# Minibinder variants against a Chloroflexota lactoylglutathione lyase

Target sequence, possibly a single domain of the enzyme: MSIKKIDHIAIVVEELERALGVYRDALGMAVTDVREMPEQDVKMAFLPTGDSEIELLEPLSAESGIGRYLAKRGEGLHHICLEVDDIEATLADLKAKGAQLIDETPKQGAYGRIAFIHPKGAHGVLIELVERT

Starting binder, 89 residues: SSEDEDIEIGQISFIIFSYYDDAYREAAALTDPARARDALRRVVGGIDVTLGELADNDHPHVVRAKSDLRGIRADAQALLTRLEREAAQ

The two are predicted to dock like this:
């Protein structure tokens, strides 16, 4: 398994400014961007550390996917993204080891490719895998 | 449970949208037109593959994600078309 690093960690919060009291104010993390994504009814804050990043997600409506997550699971970890060297080789190795994958083939994109490990196969954590070009 | 499955589908749908939204934002910010055209082609092509994979999935979170991805695709295609016209002149 060829995991390079944690690419990012996404965390669902009830209210972004209150969460920034912990991450920005108490822990001293920089906030490089705060943006609203109206299509997904979410407000996000991006807090880099080293080559990794924390992403804070505040749902803007109860009906959104993030809002339903918050209502059922509460505040906390949404997903972890791990960067891999070779996503096809990584998926093949995980499949051979019996890991529960969402898709057996990666999704294409401008930055590279992504795939997912189902939370049932990762002790309740949704894992995103990313291969960057 | 079906409620857990619903939440997991929503999580994945959000991640897929965010991935392409970020990719579009980066492509649109490139100042080199040739690199921007190449990046935009990858965004449009990636969205098309993803929409094809999701074509028969009628889960409400997936339906919303497909609609949102079509919006990014339209923006990416419009910018790509403009840059291609500029390169031809």
């Amino acid at each position: 398994m060829s995991i390079k690093k944690i690419d990012h960690i996404a965390i669902v919060v009830e209210e972004l400014e209150r969460a920034l009291g912990v991450y920005r104010d108490a822990l001293g993390m920089a906030v490089t961007d705060v943006r609203e994504m109206p299509e997904q009814d979410v407000k996000m804050a991006f807090l880099p550390t080293g080559d990794s990043e924390i992403e804070l997600l505040e749902p803007l409506s109860a009906e959104s996917g993030i809002g339903r997550y918050l209502a059922k699971r509460g505040e906390g970890l949404h997903h972890i993204c791990l960067e891999v060297d070779d996503i096809e080789a990584t998926l093949a190795d995980l499949k051979a080891k019996g890991a529960q994958l969402i898709d057996e083939t990666p999704k294409q994109g401008a930055y590279g490719r992504i795939a997912f490990i189902h939370p049932k196969g990762a002790h309740g954590v949704l894992i995103e895998l990313v291969e960057r070009t | 449970s079906s409620e857990d499955e619903d939440i997991e589908i929503g999580q994945i749908s959000f991640i897929i949208f965010s991935y392409y939204d970020d990719a579009y934002r980066e492509a649109a910010a490139l100042t080199d037109p040739a690199r921007a055209r190449d990046a935009l082609r990858r965004v449009v092509g990636g969205i098309d593959v993803t929409l094809g994979e999701l074509a028969d999935n009628d889960h409400p979170h997936v339906v919303r994600a497909k609609s949102d991805l079509r919006g990014i695709r339209a923006d990416a295609q419009a910018l790509l078309t403009r840059l291609e016209r500029e390169a031809a002149q």

The site on this lactoylglutathione lyase combined hydrophobic strand residues (M37, M44, L57, F116) with polar ones (E55, H78, H79, E128), bordered by helices and loops. The binder laid its first helix across this surface, with smaller contributions from helices 2 and 3.

Every verdict on binding came from a predicted interface, so neither structures nor outcomes were measured. Each variant was made from and compared with the incumbent, the best design up to that point.

1. F17V shortened a helix 1 side chain that rested against target M37, E39 and Q40. Predicted affinity was about the same, and the starting design stayed the incumbent. Valine reached only Q40, suggesting that the full ring was dispensable.

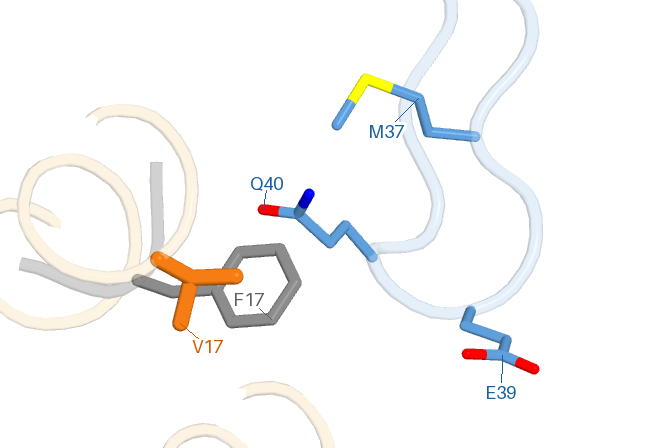
F17V beside target M37, E39 and Q40, with the old side chain gray, the new one orange and target residues blue. These views use one predicted model apiece and draw its polar contacts as dashes; the text goes by what most predictions agree on, which may be fewer bonds.

2. Q11Y replaced a helix 1 glutamine that lay against target Y69, H78 and L126 and hydrogen-bonded to the H78 backbone. Computed binding went down sharply, and the replacement was dropped. The binder could not be placed reliably; the ring may have been too bulky to preserve that bond.

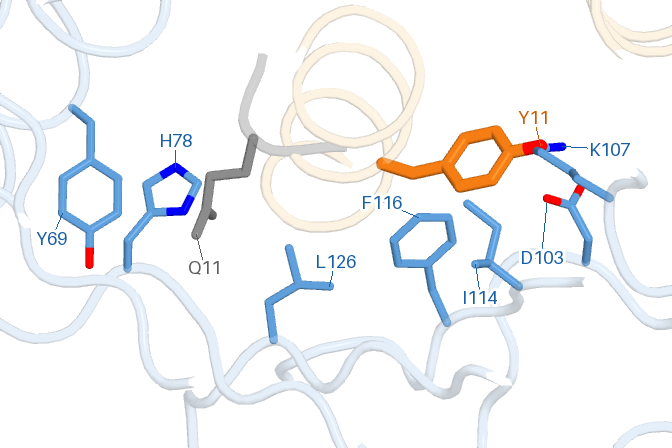
Q11Y laid onto the earlier design's pose, near target Y69, H78, F116 and L126.

3. I15H changed a helix 1 isoleucine that contacted target H79, F116 and E128. By the model, this variant was far less likely to bind, and it was set aside. No dependable pose emerged. A polar ring was probably a poor substitute for aliphatic packing against F116.

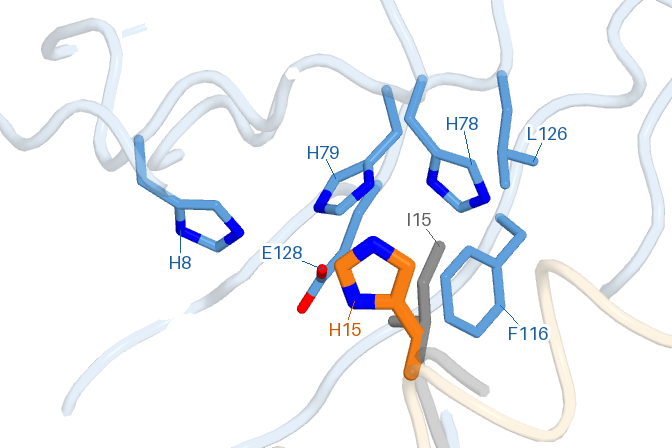
I15H among target H78, H79, F116 and E128.

4. E3D shortened a glutamate near the start of helix 1 that touched target K72 and formed a salt bridge with it. Computed binding held about level, leaving the incumbent in place. Aspartate kept the bridge but lost the packing, which apparently mattered little.

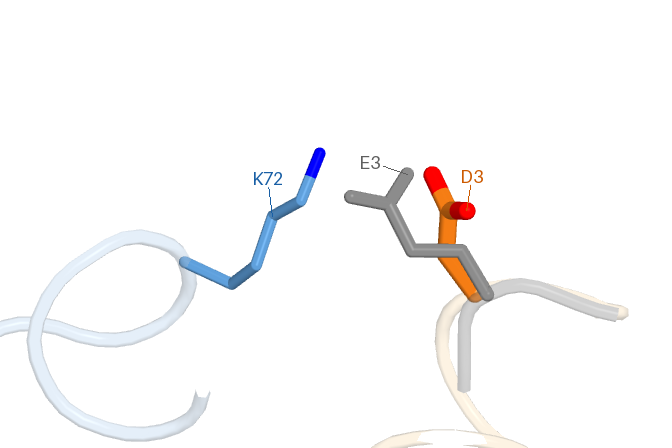
E3D next to target K72.

5. Q11L put a similarly sized hydrocarbon in place of the amide that bonded to the target H78 backbone, beside Y69 and L126. It was predicted to impair binding severely and was not kept. No trustworthy pose was obtained, but the similar size pointed to lost hydrogen bonding more than to bulk.

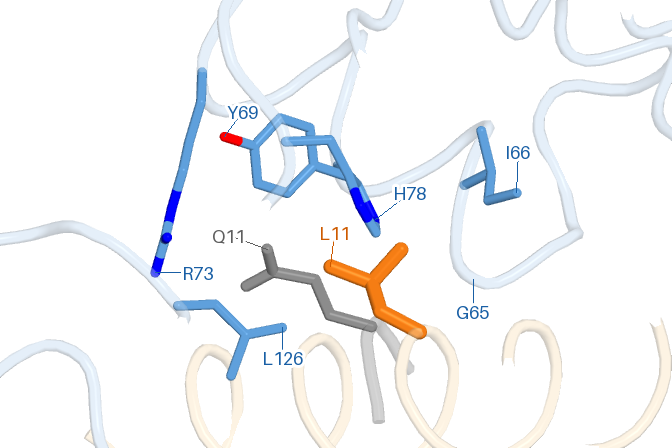
Q11L near target I66, Y69, H78 and L126.

6. I7F, Q11V and Y20F came together on helix 1. Binder I7 had touched target Y69 and K72, while binder Q11 and Y20 had hydrogen-bonded to the target backbone at H78 and Q108, respectively. The combination was computed to be strongly unfavorable and was discarded. Its placement was uncertain. Another nonpolar residue at position 11 was a plausible cause, though no replacement was isolated.

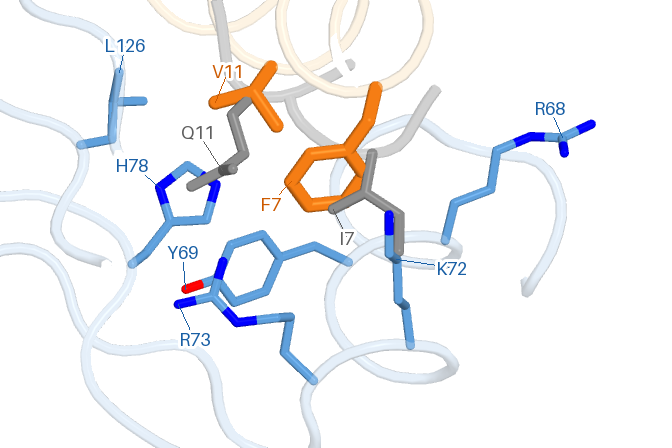
Q11V and I7F with target Y69, K72, H78 and L126.

7. A39W enlarged a helix 2 alanine that only grazed target A110. Predicted affinity hardly moved, so alanine stayed. Tryptophan lay against target A110 and Y111, but extra contact with this loop seemed to add little.

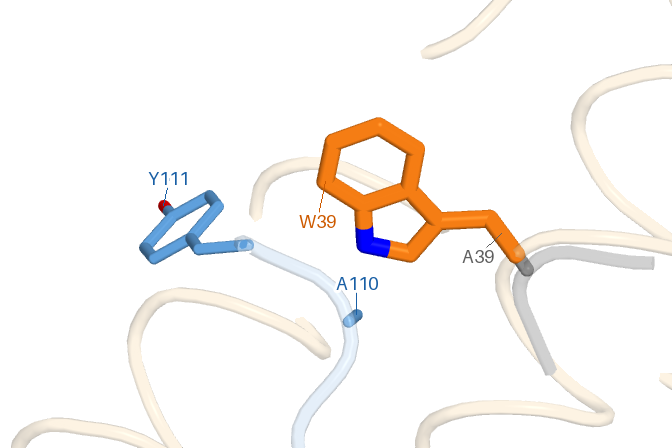
A39W beside target A110 and Y111.

8. S18K lengthened a helix 1 serine that scarcely reached target M37. Computed binding went up, and this variant became the incumbent. Lysine ran along target M37, M44 and F46 and formed a salt bridge with E55. It probably suited the spot because its hydrocarbon stem could cover hydrophobic residues while its charged tip met the acid.

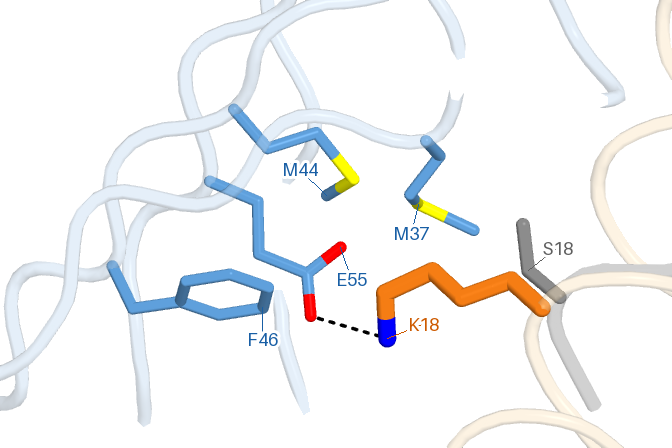
S18K with target M37, M44, F46 and E55.

9. F17A removed the ring that met target M37, E39 and Q40. Predicted affinity was lower, and phenylalanine was retained. Alanine just brushed Q40, and binder F14 lost contact with target M37 and M44. Since valine had been tolerated, the position seemed to need some bulk, though not necessarily a ring.

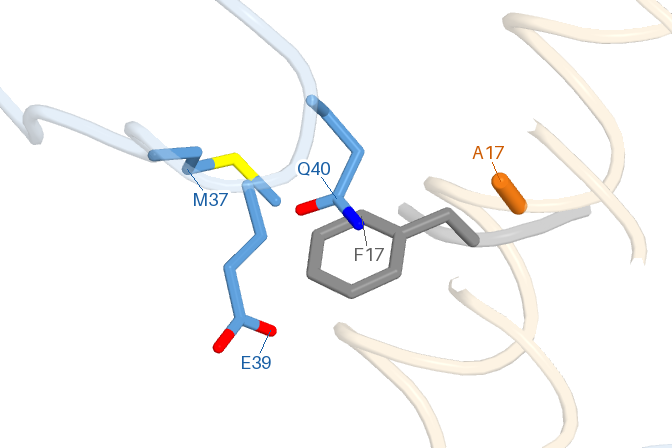
F17A beside target M37, E39 and Q40.

10. E8W, K18Y and A23F placed aromatics along helix 1. The glutamate had hydrogen-bonded to target H118 and touched P119, the lysine had paired with target E55, and the alanine had met target Y111. The set was predicted to impair binding and was not carried forward. In a shifted pose, tryptophan contacted target H118, P119 and K120, tyrosine met M37, Q40 and M44, and phenylalanine reached K107 through G109 and I114. Loss of the E55 bridge or the shift itself may have outweighed this packing, but the effects could not be separated.

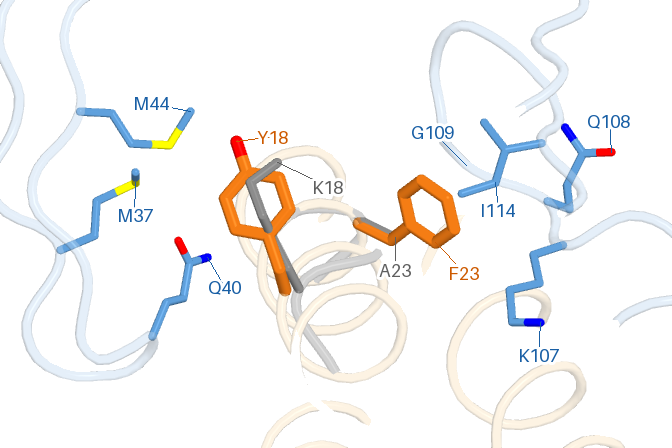
K18Y and A23F, with the old binder laid onto the new pose, near target M37, M44, Q108 and I114.

11. R25E reversed the charge of a helix 1 arginine that lay against the likewise positive target R35. The replacement was computed to be unfavorable, so arginine stayed. Glutamate made only marginal contact with R35 and no salt bridge, and binder F14 lost target M37. Arginine's packing may have been worth more than relief from repulsion.

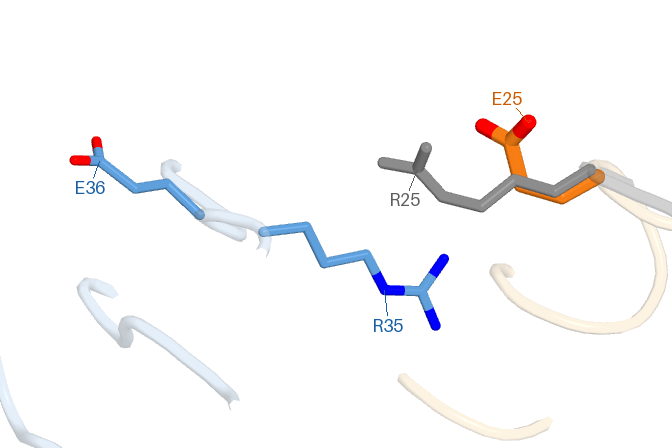
R25E near target R35 and E36.

12. D22S replaced a helix 1 aspartate that formed a salt bridge with target R35 and, through its backbone, a hydrogen bond to target Y111. Predicted affinity was much higher, making this the new incumbent. Serine hydrogen-bonded to R35, kept the backbone bond and settled against Y111, while binder Y19 gained a hydrogen bond to target E128. A small neutral residue may have let the helix seat better, although the contacts did not fully explain so large a gain.

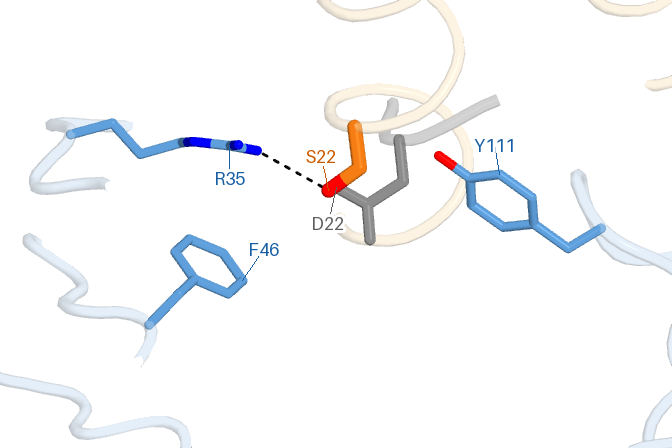
D22S with target R35, F46 and Y111.

13. E8A and I12A in helix 1 accompanied R64Y in helix 3. The glutamate had contacted target H118 and P119, the isoleucine target I102 and F116, and the arginine had bonded to target D41 and the E39 backbone. By the model, the variant was about as likely to bind as the incumbent, which stood. Binder A8 still touched target H118 and P119, binder A12 kept F116, and the tyrosine found no lasting partner. A new hydrogen bond from binder E5 to target H118 may have offset the losses.

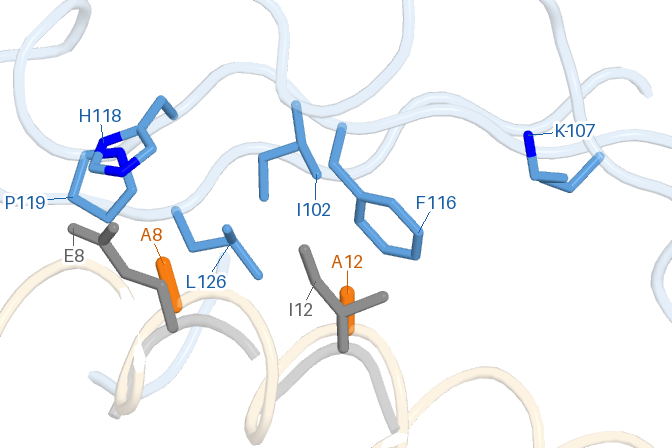
E8A and I12A near target I102, F116, H118 and P119.

14. E8L and Y19D in helix 1 were combined with D68S in helix 3. The glutamate had hydrogen-bonded to target H118, the tyrosine had contacted target Y111, I114 and E128, and the aspartate had met target E39 and Q40. Together they were predicted to improve binding, and all three entered the incumbent. Leucine nestled among target I102, H118, P119 and L126, and serine preserved the contacts at position 68. Binder D19 kept target Y111 but sat near the like charge of E128. Leucine's broader hydrophobic contact may have outweighed that repulsion, though no single replacement could be credited.

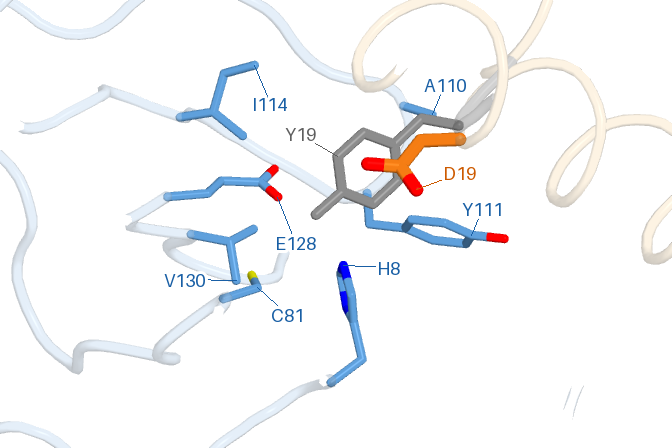
Y19D among target Y111, I114 and E128.

15. E3R reversed the charge of the glutamate paired with target K72. Computed binding was essentially unchanged, and the incumbent remained. Arginine made no persistent target contact, suggesting that this peripheral salt bridge contributed little.

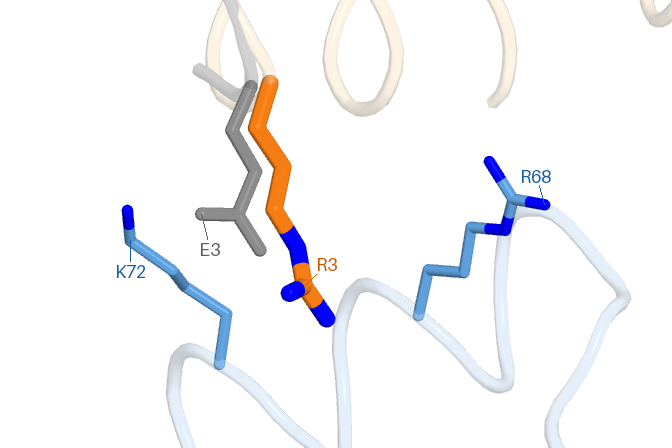
E3R near target R68 and K72.

16. Q11S and F17Q in helix 1 came with E53R in helix 2. The glutamine had engaged target Y69, H78 and L126, the phenylalanine target M37, E39 and Q40, and the glutamate target K107 and Q108. Predicted affinity stayed about the same, and the set was not adopted. Serine hydrogen-bonded to target H78, the new glutamine touched Q40, and arginine lay against the positive K107. The contrast with tyrosine, leucine and valine at position 11 suggested that a bond to H78 mattered more than packing there, although serine was not tested alone.

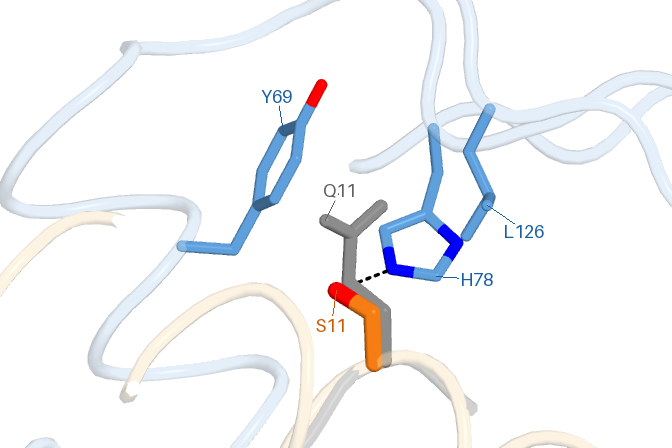
Q11S with target Y69, H78 and L126.

Variant 14 was the best design overall. It carried E8L, S18K, Y19D, D22S and D68S, and its predicted affinity was far higher than that of the start.

Final binder: SSEDEDILIGQISFIIFKDYDSAYREAAALTDPARARDALRRVVGGIDVTLGELADNDHPHVVRAKSSLRGIRADAQALLTRLEREAAQ

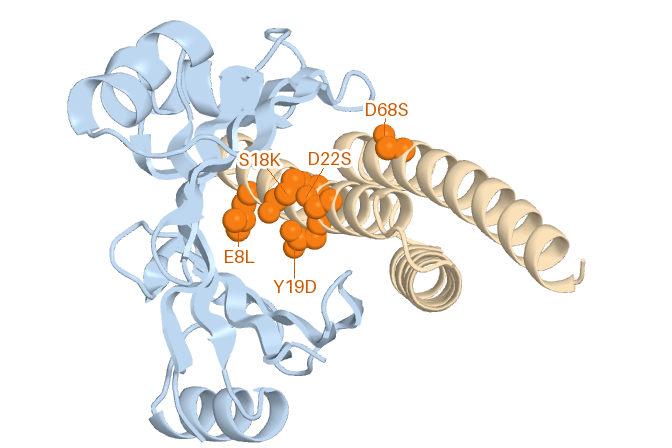
The whole final complex, with the target pale blue, the binder pale orange and side chains that differ from the start as orange spheres.

The predictions favored an interface carried by binder helix 1. They called for a polar side chain at position 11 able to hydrogen-bond to target H78, isoleucine over histidine at 15 beside target F116, and more bulk than alanine at 17. Binder F14, never replaced, covered the hydrophobic patch around target M44 and L57. The clearest computed gains came from lysine at 18, reaching target E55, and small, neutral serine at 22, beside target R35 and Y111. Leucine at 8 was favored only as part of a combination.

The choices to avoid, by the model, were aromatic or nonpolar residues at 11, histidine at 15, alanine at 17, glutamate at 25, and aromatics at 8, 18 and 23 together. Charge at binder position 3 and bulk at 39 made little predicted difference, and simply matching opposite charges near target R35 was a poor guide.